Side-chain swaps in a minibinder against Anti-CBASS protein 2

The target is Anti-CBASS protein 2 from Pseudomonas phage JBD67.

Target sequence: MDNQHRKIAGYRELTQDDIDLMNRVKAVGAELLALQAALAGRLSTDLEVKQAAAKASKLAPEHESSPECVELRRFLAAEPLRWAAIAKTDIQTGVMALVRAIAQPEGC

Starting binder sequence: GRERERLIEIWRRFVVFRTYLKASRRRGRRDRRQGLLSEEESRRFDDFLDWFDENEDDFEDFQDDLERALGL

Modelled complex:
């Protein structure tokens, strides 16, 4: 491996260990973002199906007390899609923060 | 009556079934676009799309018949 030191104005010199750790952080972050995307997709499908089931159940005598309507209200109250969206941002931000902690750039 | 109640139940199940199929198509397209499907999963998804395209009109016609019978 070349022992060249590359200095760019405003940036400290990174070791190979620094580069390796940054790459590991990005890889783990990408895996977690893929899981978040899969969860968000599942939750979106669940919402659509629960909405259709609740709507269809309203022709029955139990109306708003049908098990389907109860489940939809529970699902909406839990706000799982909102929490999944929060998680995406938090993961992206956490990855960027870890990379910055490794790189320790000057200034901003 | 009893016959109408049976038709409503069939209709409820069929509406949910079709919603699931359409949501699955939309989700599979999104997952493939995002690179989340393996080659084998992508092939199975293409098989699903072919089946969906072959049958969706019949499913829509059946639902229309149920709704007509129910006065919906």

All structures and binding effects described here are predicted by a model, and none is an experimental observation.

The first candidate carries D31Y in helix 1 of the binder, where the aspartate has no lasting contact with the target. It ranks far better than the starting design and becomes the incumbent, the design on which further swaps are made. Y31 lies against target A38 and G41 and forms hydrogen bonds to the backbone of target A38 and R42. Alanine and glycine leave a helix surface open, which probably lets the ring settle close while its hydroxyl finds the main chain. The short, charged aspartate is poorly suited to either role.

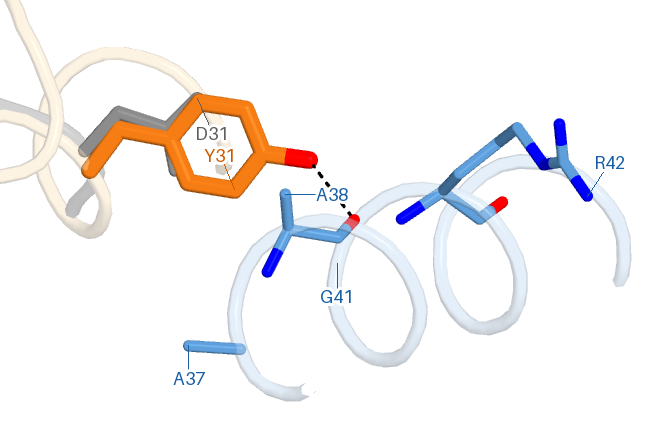
Binder swap D31Y beside target A37, A38, G41 and R42, with the old side chain in gray, the new one in orange and the target residues in blue. Here and below, any dashes link polar atoms that lie close in one sampled model; the description keeps to bonds found in a majority of the models.

F59M/D61R alters two residues of binder helix 2, neither in steady contact with the target. The calculation favors the pair, and both swaps are carried forward. M59 and R61 also make no steady contact, so the interface does not explain the gain. An effect on the binder's own packing or charge is possible, but neither swap can be credited separately.

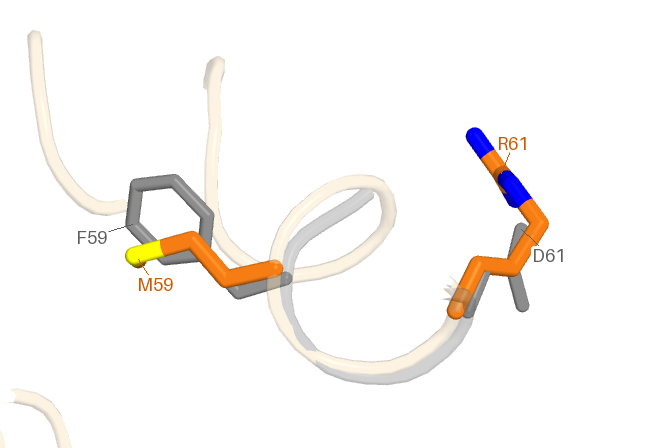
Binder swaps F59M/D61R, with no target residue near enough to be drawn.

L36F puts an aromatic ring in a binder loop, where leucine rests on target A34 and A37. By the model, this candidate is far less likely to bind, and L36 stays. F36 touches the same alanines, and binder R12 gains a salt bridge to target E62, but binder Y31 loses its packing against target G41 and its hydrogen bond to the R42 backbone. The larger ring may push the neighboring tyrosine out of position.

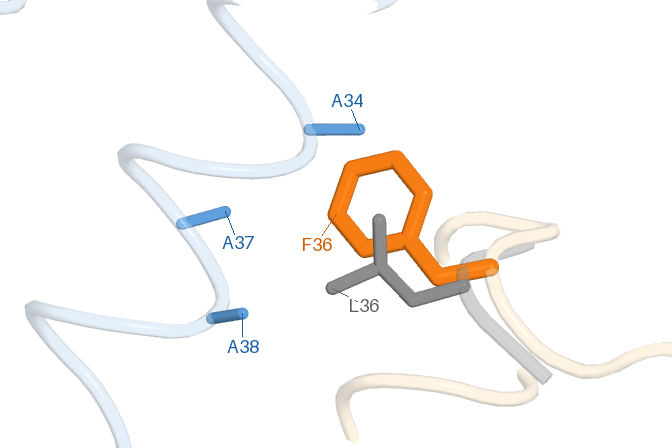
Binder swap L36F with target A34, A37 and A38.

V16I lengthens a helix 1 side chain that sits against target A53. The candidate ranks worse and is dropped. I16 still meets A53, and binder A23 gains contact with target E48, so the contacts offer no clear cause. One possibility is that valine already fills the space over this alanine, leaving little room for another carbon.

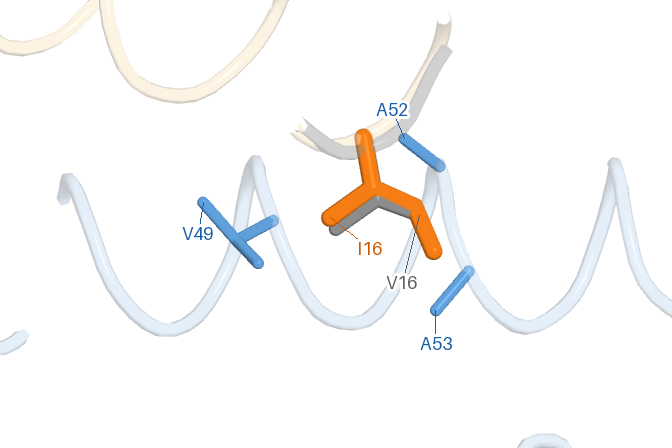
Binder swap V16I with target V49, A52 and A53.

Y31W replaces the tyrosine that covers target A38 and G41 and bonds to the backbone of A38 and R42. The swap is disfavored by the calculation, and the incumbent stands. W31 retains packing against A38 but loses G41 and the hydrogen bonds. Elsewhere, binder A23 and R27 gain contact with target E48 and T45, respectively. Aromatic bulk alone seems insufficient here: tryptophan is broader than tyrosine and lacks the hydroxyl that can reach the backbone.

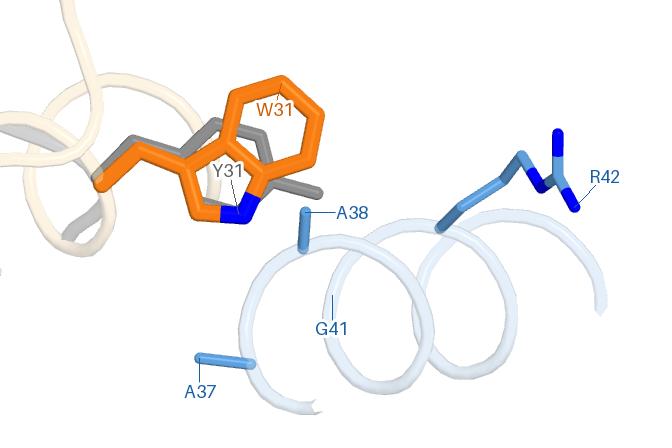
Binder swap Y31W with target A37, A38, G41 and R42.

R30L/Q34I makes two helix 1 positions hydrophobic. In the incumbent, binder R30 only grazes target G41, and binder Q34 only grazes target A37. The pair ranks worse and is not kept. L30 brushes target A37 and G41, and I34 brushes target A34, A37 and A38, without packing firmly. Meanwhile binder Y20 loses target T45, and binder Y31 loses G41 and its bond to the R42 backbone. As with L36F, disturbance of the tyrosine is a plausible cause, though it cannot be assigned to either swap.

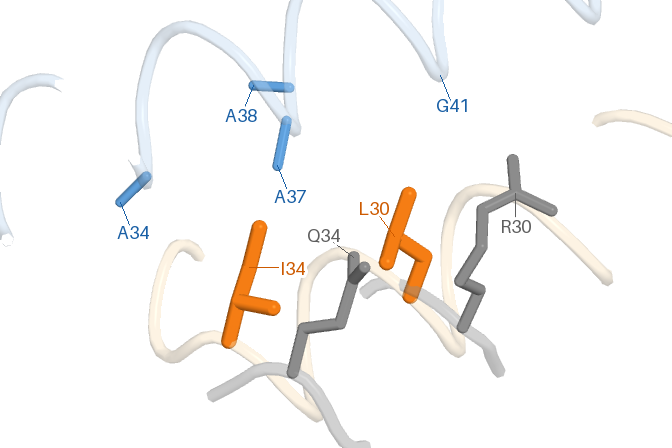
Binder swaps R30L/Q34I with target A34, A37, A38 and G41.

The next candidate combines L7I/E9A/W11Y/D50E. Of the old residues, only W11 in helix 1 holds steady contact with the target, at A56 and L59. The model finds this candidate slightly more likely to bind, and it becomes the incumbent with all four swaps. Y11 keeps target L59 but gives up A56, while binder I7, A9 and E50 form no lasting contacts. A smaller ring appears adequate at position 11, but the contacts do not explain the small gain or show which swap supplies it.

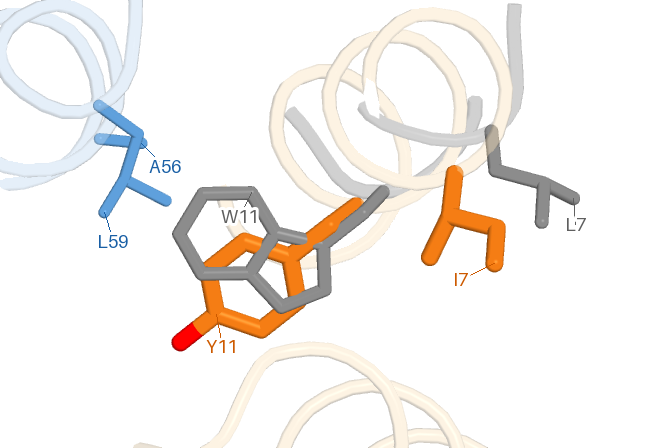
Binder swaps W11Y and L7I with target A56 and L59.

V15L enlarges a helix 1 residue in marginal contact with target A52 and A56. It ranks slightly worse, so valine is retained. L15 meets the same alanines just as lightly. The longer side chain apparently adds no useful packing, although the source of the small penalty is unclear.

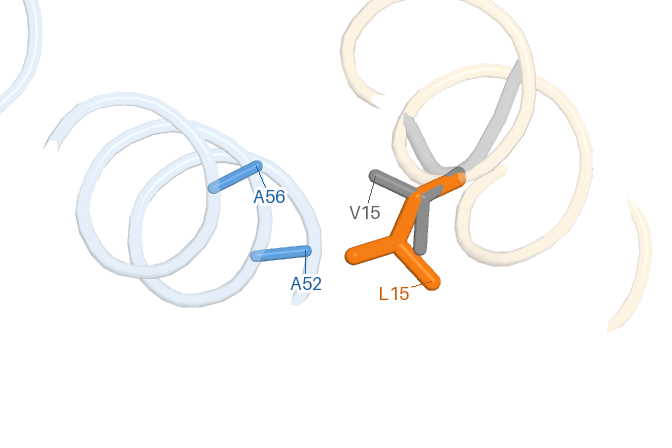
Binder swap V15L with target A52 and A56.

R30Y exchanges the binder arginine that skims target G41 for an aromatic residue. The ranking is essentially unchanged, and the incumbent keeps R30. Y30 does settle against target A37 and G41, so closer contact need not bring a predicted benefit. This position may lie at the rim of the site, where added packing is worth little.

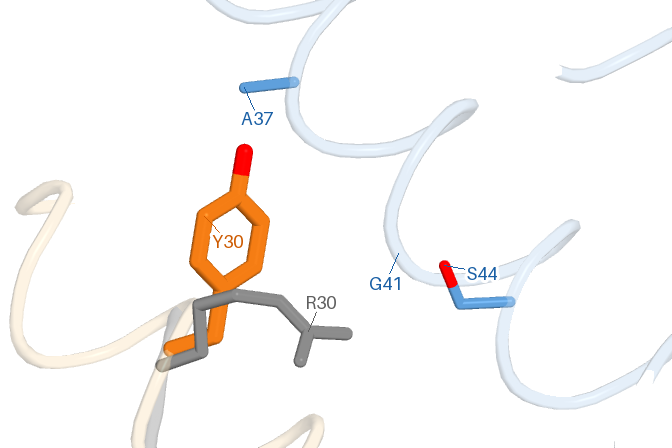
Binder swap R30Y with target A37, G41 and S44.

G1D/Y31W/E40R/D58G changes the binder's first residue and two in helix 2, none steadily touching the target, together with the tyrosine that engages target A38, G41 and R42. The calculation disfavors the combination, and none of it is carried forward. W31 again keeps only its packing against A38, the other new residues gain no steady contact, and binder R27 now lies against target T45 and hydrogen-bonds to it. Since Y31W also ranks worse alone, loss of the tyrosine probably contributes. The other swaps may matter too, as glycine tends to destabilize a helix.

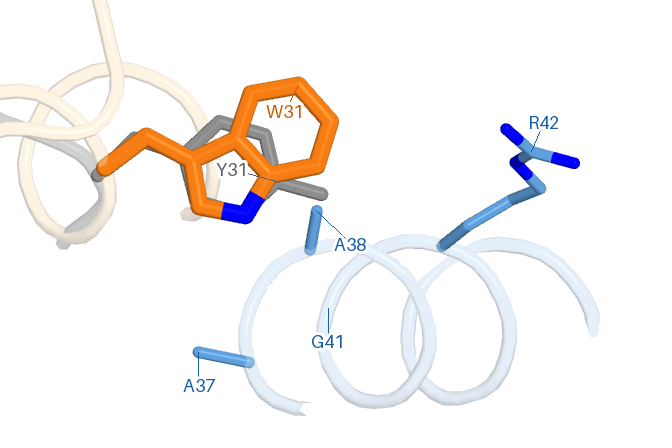
The Y31W swap of this candidate, with target A37, A38, G41 and R42.

I8Y replaces a helix 1 isoleucine that leans on target L59. The result is less likely to bind, by the model, and I8 remains. Y8 touches target L59 and A60 and forms hydrogen bonds to the backbone of target A56, S57 and A60, so the contacts alone do not account for the decline. The new bonds may fail to repay the cost of stripping water from polar groups and fitting a ring where the target helix ends.

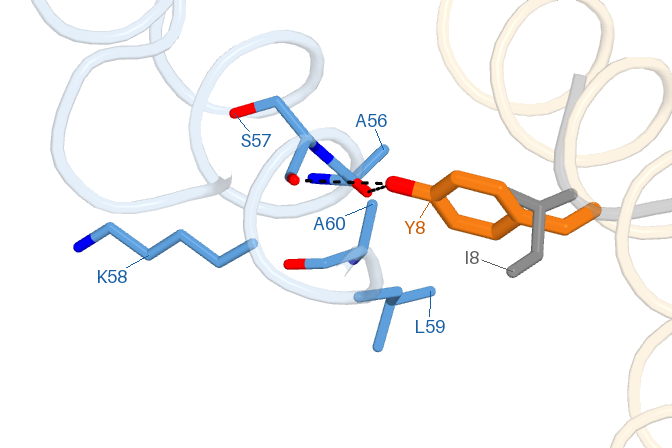
Binder swap I8Y with target A56, S57, K58, L59 and A60.

R26Y/E39P changes a helix 1 arginine that forms a salt bridge with target E48 and a helix 2 glutamate with no steady target partner. The candidate ranks about level with the incumbent and is not adopted. Neither Y26 nor P39 holds a contact with the target, so the salt bridge is gone. It may contribute little, as is common for exposed charge pairs, though the two swaps could also offset each other.

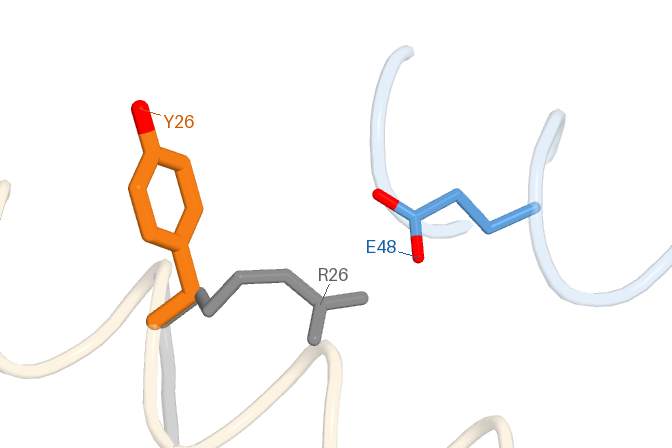
Binder swap R26Y with target E48.

I7L restores the starting residue at a helix 1 position where isoleucine has no lasting target contact. The calculation shows no real preference, and I7 stays. L7 makes no steady contact either. This suggests that L7I contributes little to the slight gain from L7I/E9A/W11Y/D50E.

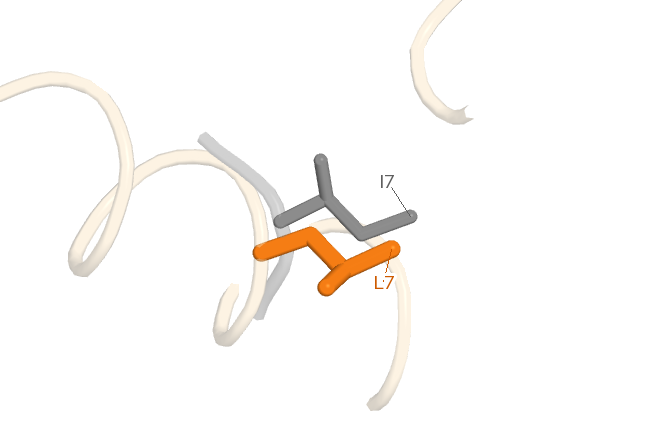
Binder swap I7L, with no target residue near enough to be drawn.

R26K substitutes lysine for the binder arginine paired with target E48. By the model, the candidate is about as likely to bind as the incumbent, which is retained. K26 preserves the salt bridge. Together with R26Y/E39P, this suggests a tolerant position where either positive residue serves and the charge pair may be dispensable.

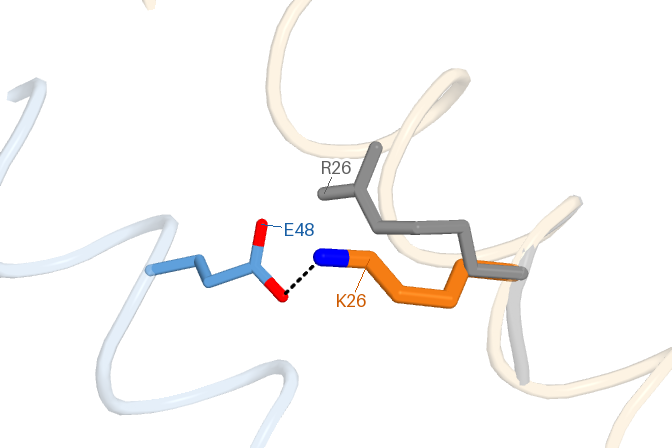
Binder swap R26K with target E48.

The best design overall carries L7I/E9A/W11Y/D31Y/D50E/F59M/D61R. It ranks far better than the starting design, and its interface is predicted with confidence.

Final binder sequence: GRERERIIAIYRRFVVFRTYLKASRRRGRRYRRQGLLSEEESRRFDDFLEWFDENEDDMERFQDDLERALGL

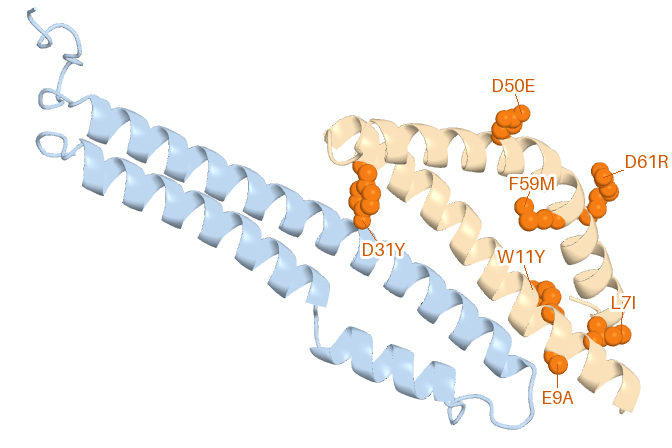
The whole final complex, with the target in pale blue, the binder in pale orange and the side chains that differ from the start as orange spheres.

The predictions favor a binder helix laid along the target's alanine-rich helical surface from A34 to L59. The clearest preference is for tyrosine at binder position 31, with its ring over target A38 and G41 and hydrogen bonds to the backbone of A38 and R42. Nearby, leucine is favored over phenylalanine at binder position 36, against target A34, A37 and A38. Valine is likewise favored over isoleucine at position 16, against target A53, and isoleucine over tyrosine at position 8, against target L59. Binder Y11 and L72 also cover L59.

The rest of the modelled interface comes from binder residues whose alternatives are untested. T19, Y20 and A23 cover the target between T45 and A52, R27 lies on target G41 and R42, and R12 rests on target A56 and S57 while pairing with E68. Binder positions 7 and 26 appear tolerant, and position 30 accepts arginine or tyrosine. The predictions disfavor tryptophan at 31, nearby swaps that loosen the tyrosine's hold, and the bulkier residues tried at 8, 16, 36 and, slightly, 15. On this surface they favor compact hydrophobic side chains and a well-seated Y31 over added bulk, even where that bulk makes new contacts.